# Design review: a nanobody against a Micrococcales BD-FAE-like protein

The nanobody covers a patch of loops and short helical stretches on its target, a BD-FAE-like domain-containing protein from Micrococcales. Aromatic residues and glycines form the middle of the patch, with aspartates and arginines around them. All structures and binding outcomes here are computed, and none has been measured.

Target sequence: MTDLLDLVAREPDAVLRYGAAPQQIADRYAARPPGRGPVVLVHGGFWRARWDRTHLRPLAAALADRGYDVLLPEYRRVGDPGGGWPGTGADVVALVAALPALVGAAPRTTLVGHSAGGHLALWSQAAHPSPHIGAVVALAGVADLRAAADLHLSDDAVLELLGDHPLAPADPLQLPAPPMPVTLMHGTDDSDVPPALGRAYAARHPRARLIELAGTDHFDLVDPRTPAFDTLLTLLP

Starting nanobody: QLQLVESGGGLVQAGGSMRLSCAASRNIRSILMGWHRQAPGKQRELVAKIFLRNKEYADSVKGRFTISRDNTKNTVYLQMNSLKVEDTAVYYCAASGYSTSEDYWGQGTQVTVSS

The two are predicted to dock like this:
Amino acid sequence: MTDLLDLVAREPDAVLRYGAAPQQIADRYAARPPGRGPVVLVHGGFWRARWDRTHLRPLAAALADRGYDVLLPEYRRVGDPGGGWPGTGADVVALVAALPALVGAAPRTTLVGHSAGGHLALWSQAAHPSPHIGAVVALAGVADLRAAADLHLSDDAVLELLGDHPLAPADPLQLPAPPMPVTLMHGTDDSDVPPALGRAYAARHPRARLIELAGTDHFDLVDPRTPAFDTLLTLLP
Amino acid sequence: QLQLVESGGGLVQAGGSMRLSCAASRNIRSILMGWHRQAPGKQRELVAKIFLRNKEYADSVKGRFTISRDNTKNTVYLQMNSLKVEDTAVYYCAASGYSTSEDYWGQGTQVTVSS
């Protein structure tokens, strides 16, 4: 089958603003057909400015085509003015706080994060839980920042993110579990974020669900043409 | 280390077409691949980039140039149509890994568009 739709993601239906900084925006993909709950999709890129939200537009559009009202936020990243810690985390908190204005007060939203975005999704709801979030899904999330730092992932991206800020308050593994349901999805063939990080999180937080997908790499998890997409759909309302 | 080798450049008449290739020394599926160019006396500029299924183009080439990739050959392509004299430049392949802070560059291939 050709994947012409996957080669060129359709444009978002709108670009919404949740703050004054240029990065405090979100793409909106309206549900088609309407009737399923909202999804916030937080992109990765090891928190660095060179990786923006646009590589997840195909996934956002595919979710919207399945009836989800999708927000794909940008956030300030390492390299942006005000990016890094705590600004990068604060932007995800601010986006979640703005949800009633952006998508309405109810129903509760599923917060989905990929890679570094999975870290931000888990962290934001552990440190700043919101009544607007009904579930968190981390796709290959950097859920154990201590391990990520010890492994020097992405040329010490954790140290670059934190600067002089302490690691433990930013580390989903060390924080109490978020109060809403948490699911981790991870590919066994992931060479960017080892599946061991998800396993460590699930061991520390036994109420979290861990789903490991055999033969699946870091980017299969965000490719709507792979079986990972069907698995993700089972985790949404 | 990632090595990049460009090929396919040369002389072409205005209005013509040309395809550049960039062969990578390892798998490129998770690599941001791009084409940049540097015209005489000018700064190097981004022409096109591709990551996964997302493609972006400089305004000056939209509608005329297409970036594509073949992951089985670890190769990225730049199809250049409707070429203009202003497209004359050395074209460089560039790569950025998702999990690295470093960029990698090829040695470049000359494209010359004659009137």
């Amino acid at each position: 089958m050709t994947d012409l739709l996957d080669l060129v993601a359709r444009e978002p239906d709108a670009v919404l603003r949740y703050g004054a900084a240029p990065q405090q925006i979100a793409d909106r993909y309206a549900a088609r057909p309407p009737g399923r709950g909202p999804v916030v999709l937080v992109h990765g890129g090891f928190w660095r400015a060179r990786w923006d939200r646009t590589h997840l537009r195909p996934l956002a559009a595919a979710l919207a085509d399945r009836g989800y009202d999708v927000l794909l936020p940008e956030y300030r990243r390492v390299g942006d003015p005000g990016g890094g810690w705590p600004g990068t985390g604060a932007d995800v908190v601010a986006l979640v706080a703005a949800l009633p204005a952006l998508v309405g007060a109810a129903p509760r939203t599923t917060l989905v994060g990929h890679s570094a975005g999975g870290h931000l999704a888990l962290w934001s709801q552990a440190a700043h839980p919101s009544p607007h979030i009904g579930a968190v899904v981390a796709l290959a999330g950097v859920a154990d920042l201590r391990a990520a730092a010890d492994l020097h992932l992405s040329d010490d991206a954790v140290l670059e993110l934190l600067g002089d800020h302490p690691l433990a308050p930013a580390d989903p593994l060390q924080l109490p579990a978020p109060p809403m349901p948490v699911t981790l999805m991870h590919g066994t063939d992931d060479s960017d974020v080892p599946p061991a990080l998800g396993r460590a999180y699930a061991a520390r937080h036994p109420r979290a669900r861990l789903i490991e997908l055999a033969g699946t790499d870091h980017f299969d998890l965000v490719d709507p043409r792979t079986p990972a997409f069907d698995t993700l759909l089972t985790l949404l309302p | 280390q990632l090595q990049l080798v460009e090929s396919g450049g040369g002389l072409v008449q205005a209005g013509g077409s040309m395809r550049l290739s960039c062969a990578a020394s390892r798998n490129i599926r998770s690599i941001l691949m791009g084409w940049h160019r540097q015209a005489p006396g000018k700064q190097r500029e981004l022409v096109a980039k591709i990551f996964l299924r997302n493609k972006e183009y400089a305004d000056s080439v939209k509608g005329r140039f297409t970036i594509s990739r073949d992951n089985t050959k670890n190769t990225v392509y730049l199809q250049m149509n409707s070429l203009k004299v202003e497209d004359t430049a050395v074209y460089y392949c560039a790569a950025s890994g998702y999990s690295t802070s470093e960029d990698y560059w090829g040695q470049g291939t000359q494209v010359t568009v004659s009137s």

At the start, the binder's CDR3 loop sets Tyr98 among the target's aromatics, while CDR2 contributes Phe51 and CDR1 reaches target Asp217 and Asp220. Each round makes substitutions in the incumbent, the best binder so far, and is judged against it.

## Round 1: Arg29Glu + Ser101Asp

Binder Arg29 forms salt bridges with target Asp217 and Asp220, and binder Ser101 hydrogen-bonds to target Arg50 and Asp155. The pair is predicted to be roughly binding-neutral, so the incumbent stays.

Glu29 finds no steady partner. Asp101 keeps a backbone bond to target Asp155 and rests against Arg48, near the like charge of Glu160. The original salt bridges appear dispensable, unless the substitutions offset each other.

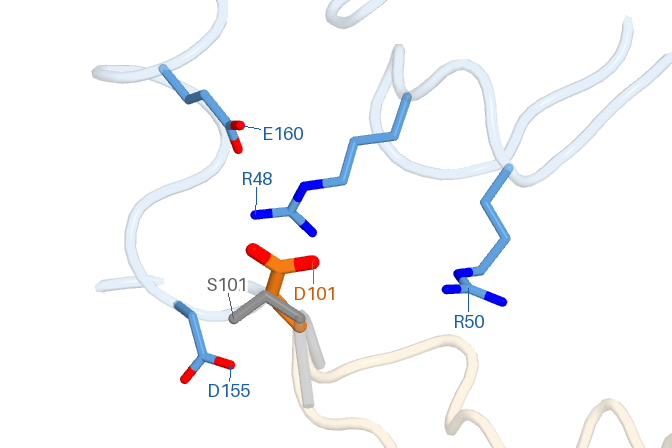
Ser101Asp, with the old side chain gray, the new one orange, and target Arg48, Arg50, Asp155 and Glu160 blue. Dashes in these pictures mark polar contacts in a single prediction; the description keeps to bonds found in a majority of the models.

## Round 2: Ser96Tyr + Thr100Tyr

Binder Ser96 grazes target Arg50 and Trp51, while binder Thr100 brushes target Arg48, Arg50, Ser154 and Asp155. The substitutions are predicted to reduce affinity sharply and are dropped.

No reliable bound arrangement emerges. There may be too little room for one or both rings.

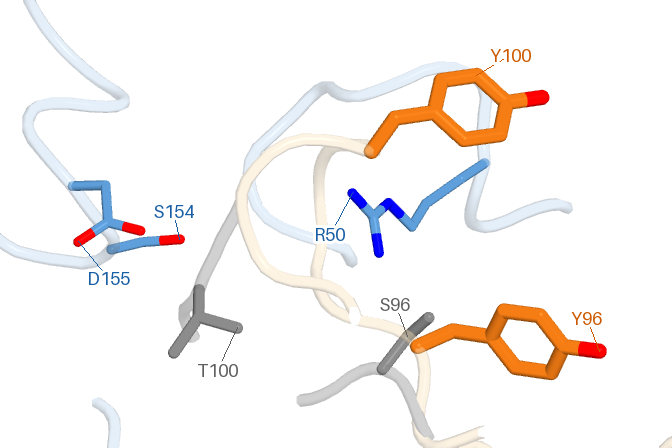
Ser96Tyr + Thr100Tyr laid onto the earlier pose, with target Arg50, Ser154 and Asp155.

## Round 3: Arg29His + Ser99Asn + Thr100Val

Besides the salt-bridging Arg29 and lightly engaged Thr100, this changes binder Ser99, which hydrogen-bonds to target Ser154 and Asp192. Computed affinity turns out lower, and the incumbent stands.

The variant cannot be placed with confidence. Asparagine may fit the serine's site poorly, but no substitution can be singled out.

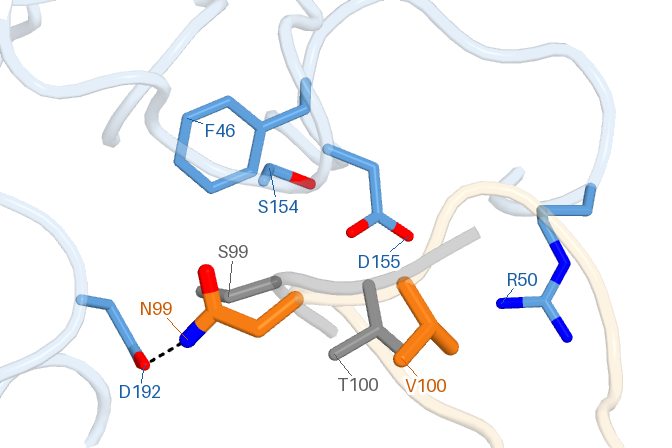
Ser99Asn + Thr100Val near target Ser154, Asp155 and Asp192.

## Round 4: Tyr98Trp

Binder Tyr98 nestles against target Gly44, Gly45, Phe46, Trp51, His218 and Phe219, hydrogen-bonding to the Gly45 backbone. Predicted binding moves upward, and this variant becomes the incumbent.

Trp98 keeps those neighbours, also reaches target His55 and Asp192, and hydrogen-bonds to His218. The backbone bond to target Ser154 passes from binder Ser99 to Trp98 and Thr100. The larger indole probably fills the pocket better while still offering a hydrogen-bond donor.

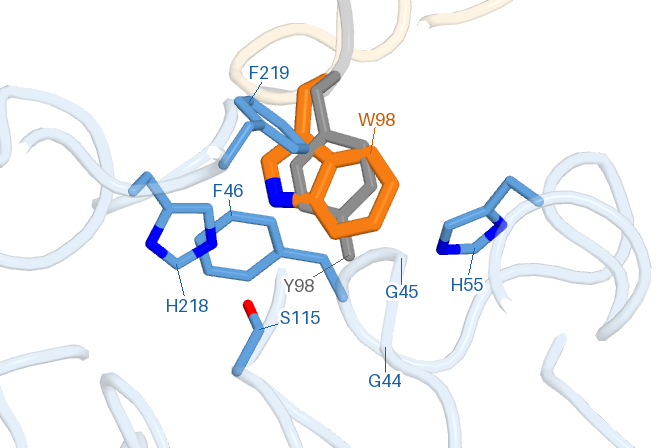
Tyr98Trp among target Gly45, Phe46, His55, His218 and Phe219.

## Round 5: Trp98Leu + Ser101His

Binder Trp98 occupies the aromatic pocket, and Ser101 bonds to target Arg50 and Asp155. Replacing both is a large loss for predicted binding, and neither change is kept.

The modelled placement is uncertain. Leucine lacks the indole's broad face and donor, a plausible cause, though histidine may contribute.

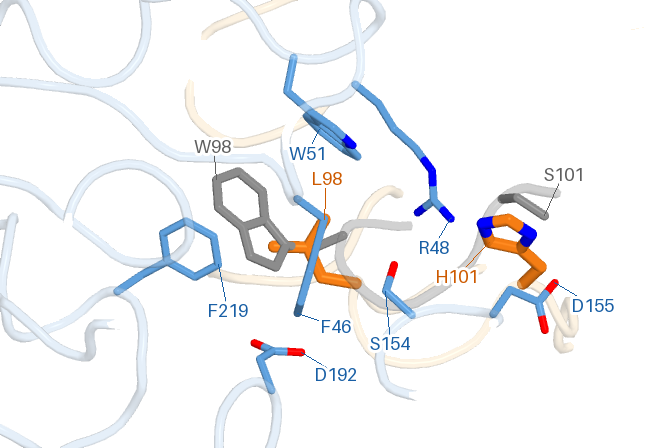
Trp98Leu + Ser101His with target Phe46, Trp51, Asp155 and Phe219.

## Round 6: Glu102Asp

Binder Glu102 only skims target Arg50 and Asp155. Shortening it is predicted to preserve affinity, leaving the incumbent in place.

Asp102 bonds to target Arg50 through its backbone but sits near the negative Asp155, effects that may cancel.

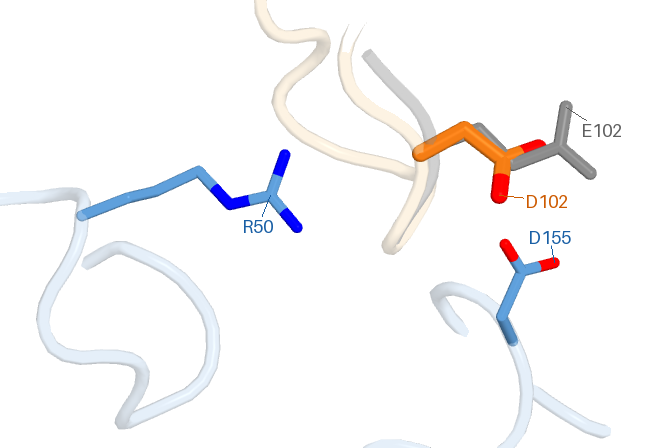
Glu102Asp beside target Arg50 and Asp155.

## Round 7: Ser30Asp + Phe51Met

Binder Ser30 touches target Phe219, and binder Phe51 lies against target Trp51, His55 and Phe219. Modelled affinity comes out much lower, so the pair is discarded.

There is no dependable pose to inspect. Losing aromatic packing could be costly, as could bringing a carboxylate toward target Asp217 and Asp220.

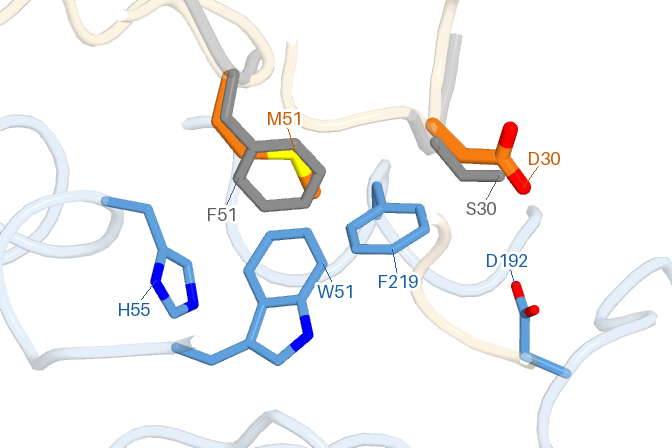
Ser30Asp + Phe51Met with target Trp51, His55, Asp192 and Phe219.

## Round 8: Thr100Tyr + Ser101Tyr

Binder Thr100 now hydrogen-bonds to target Ser154 and Asp155, while binder Ser101 bonds to target Arg50 and Asp155. The direction of predicted binding is steeply downward, and the incumbent holds.

No convincing complex results. Thr100Tyr also features in round 2, suggesting crowding there, although it is never tested alone.

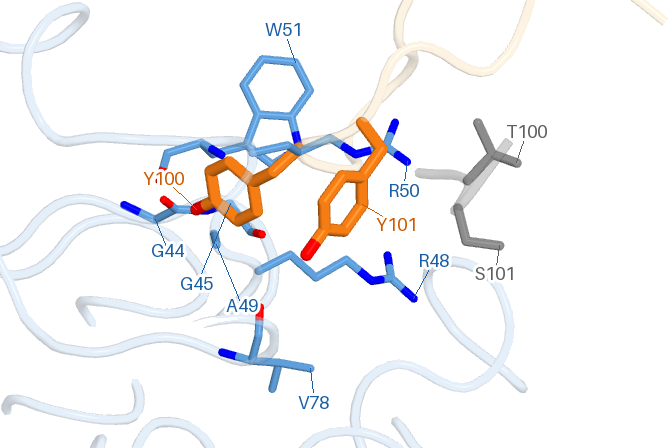
Thr100Tyr + Ser101Tyr laid onto the earlier pose, with target Gly45, Arg48, Arg50 and Trp51.

## Round 9: Arg53Gly + Ser96Ala

Binder Arg53 forms a salt bridge with target Asp223 but lies near the positive Arg225. Binder Ser96 rests on target Arg50. The pair is a predicted gain for binding and is carried forward.

Gly53 lightly brushes target Asp6 and Leu7, and Ala96 retains the contact with target Arg50. Relieved repulsion or a more flexible CDR2 may outweigh the lost salt bridge, though alanine could also help.

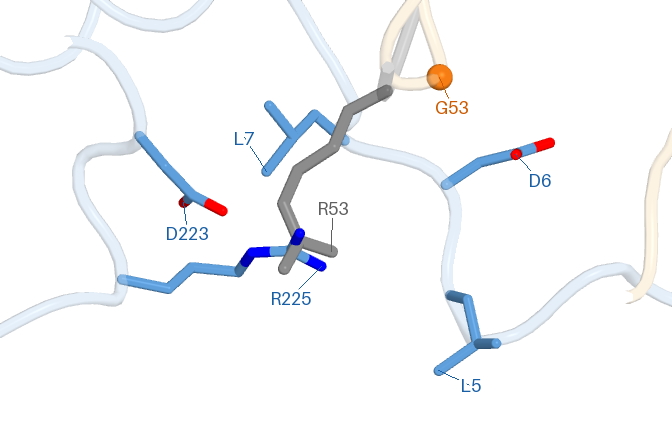
Arg53Gly with target Asp6, Leu7, Asp223 and Arg225.

## Round 10: Ser30Tyr + Thr100Ser

Binder Ser30 contacts target Phe219, and binder Thr100 bonds to target Ser154 and Asp155. Together the substitutions are predicted to enhance affinity, giving a new incumbent.

Tyr30 spreads across target Asp217, Phe219, Asp220 and Asp223, hydrogen-bonding to Asp220 and Asp223, while Ser100 merely grazes target Arg50. The binder shifts, and its Gly97 backbone bonds to that arginine. Tyrosine's ring and hydroxyl plausibly suit this aromatic, acidic patch, but their effect is not isolated.

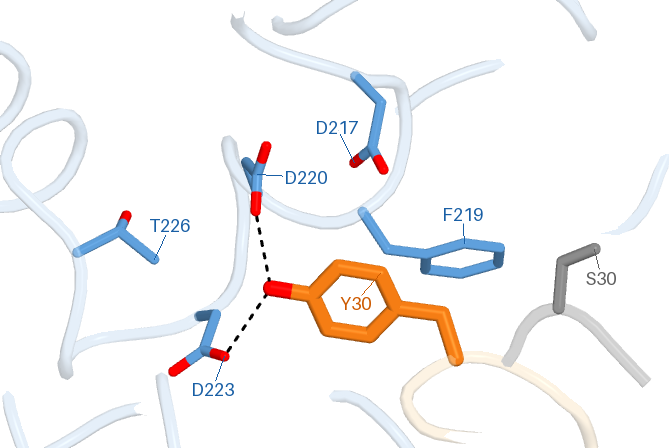
Ser30Tyr with target Asp217, Phe219, Asp220 and Asp223.

## Round 11: Gly97Pro

Binder Gly97 holds that new backbone bond to target Arg50. With proline, computed affinity turns out lower, so glycine stays.

Pro97 loses the bond and makes only glancing contact with target Trp51. The pose shifts, separating binder Arg29 and Tyr30 from target Asp220. Proline's rigid backbone, which lacks an amide hydrogen, may distort the loop beside binder Trp98.

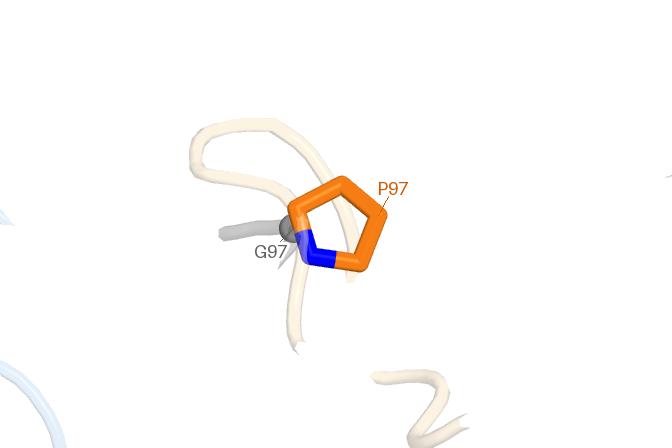
Gly97Pro, with no target residue near enough to be drawn.

## Round 12: Asn54Ala + Tyr57Glu + Asp103Thr

Binder Asn54 hydrogen-bonds to the backbone of target Thr54. Binder Tyr57 has no lasting contact, and Asp103 forms a salt bridge with target Arg50. Predicted binding moves upward, and all three enter the incumbent.

Ala54 sits against target Thr54 and His55, Thr103 hydrogen-bonds to target Arg50, and Glu57 remains unengaged. The binder shifts again, pairing its Lys49 with target Asp52 and its Tyr30 with target Asp217. This reseating may explain the gain. The contacts with target Asp220 vanish here too, so their loss alone is unlikely to explain round 11.

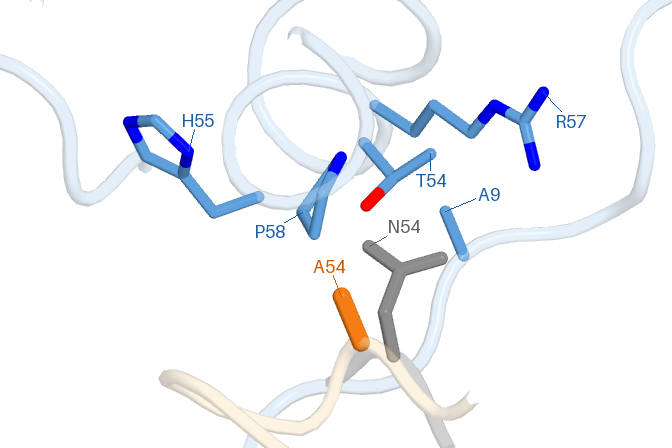
Asn54Ala beside target Thr54, His55, Arg57 and Pro58.

## Round 13: Gly97Leu + Thr103Ile

Binder Gly97 now just grazes target Trp51, while binder Thr103 bonds to target Arg50. The pair is computed to be about binding-neutral and is not adopted.

Leu97 adds little contact, and Ile103 leans on target Arg50. Packing may compensate for lost hydrogen bonds, including that between binder Ser99 and target Asp192. Tolerance of leucine suggests that proline's problem is backbone geometry more than bulk.

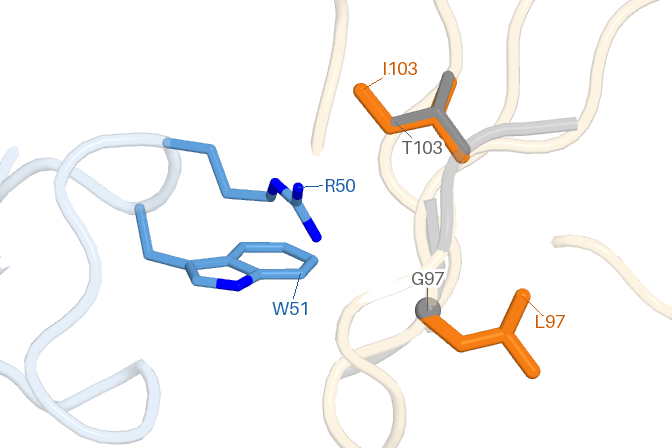
Gly97Leu + Thr103Ile with target Arg50 and Trp51.

## Round 14: Ser101Ile

Binder Ser101 bonds to target Arg50 and Asp155 through its backbone, and to Asp155 through its hydroxyl. Isoleucine is predicted to leave affinity about the same, so serine remains.

Ile101 keeps the backbone bonds and lies against target Arg48 and Asp155. As in round 1, the hydroxyl seems replaceable.

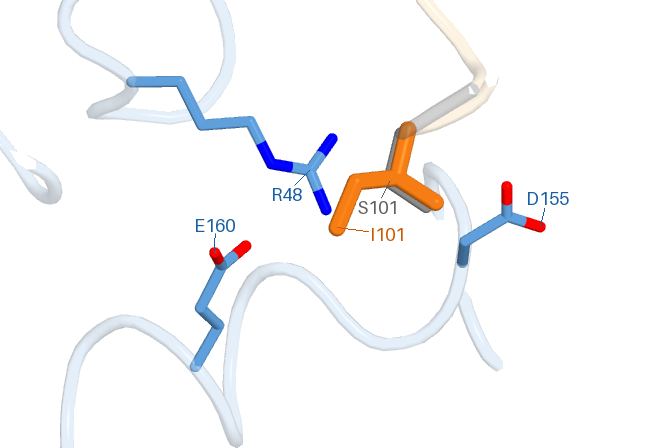
Ser101Ile with target Arg48, Asp155 and Glu160.

## Round 15: Arg29Lys + Lys55Thr + Thr103Glu

Binder Arg29 now rests on target Thr2 and Leu4. Binder Lys55 has no stable partner, and Thr103 bonds to target Arg50. Modelled affinity comes out essentially unchanged, and the incumbent stays.

Lys29 and Thr55 make no persistent contact, while Glu103 forms a salt bridge with target Arg50 and binder Glu102 loses its backbone bond there. Restoring the charge brings no evident advantage in this combination.

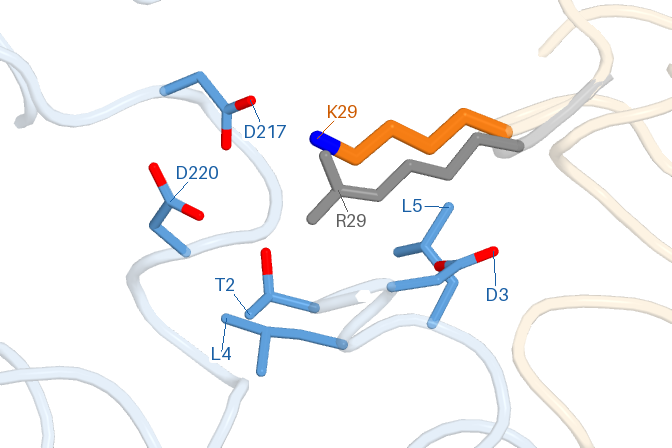
Arg29Lys with target Thr2, Leu4, Asp217 and Asp220.

## The resulting design

The best design is the incumbent from round 12, carrying Ser30Tyr + Arg53Gly + Asn54Ala + Tyr57Glu + Ser96Ala + Tyr98Trp + Thr100Ser + Asp103Thr. It is predicted to bind far better than the start, with a confidently modelled interface.

Final nanobody: QLQLVESGGGLVQAGGSMRLSCAASRNIRYILMGWHRQAPGKQRELVAKIFLGAKEEADSVKGRFTISRDNTKNTVYLQMNSLKVEDTAVYYCAAAGWSSSETYWGQGTQVTVSS

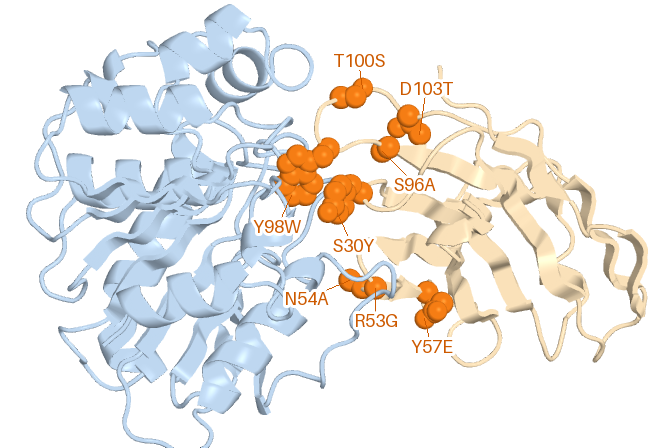
The final complex, with the target pale blue, the binder pale orange and the changed side chains as orange spheres.

## What the target wants

The predictions favor an aromatic core on the binder. Trp98, the only improvement tested alone, fills the pocket lined by target Phe46, Trp51, His218 and Phe219, and binder Phe51 and Tyr30 extend the packing.

Around this core, they favor small residues at binder positions 53, 54, 96 and 100, on evidence from combined substitutions, and a CDR3 backbone able to bond with target Arg50, Ser154 and Asp155. Binder positions 29, 101 and 103 accept varied chemistry.

They disfavor proline at 97. With less certain attribution, they also argue against tyrosine at 96 or 100, rings at 101, aspartate at 30, and removing the aromatic side chain at 51 or 98.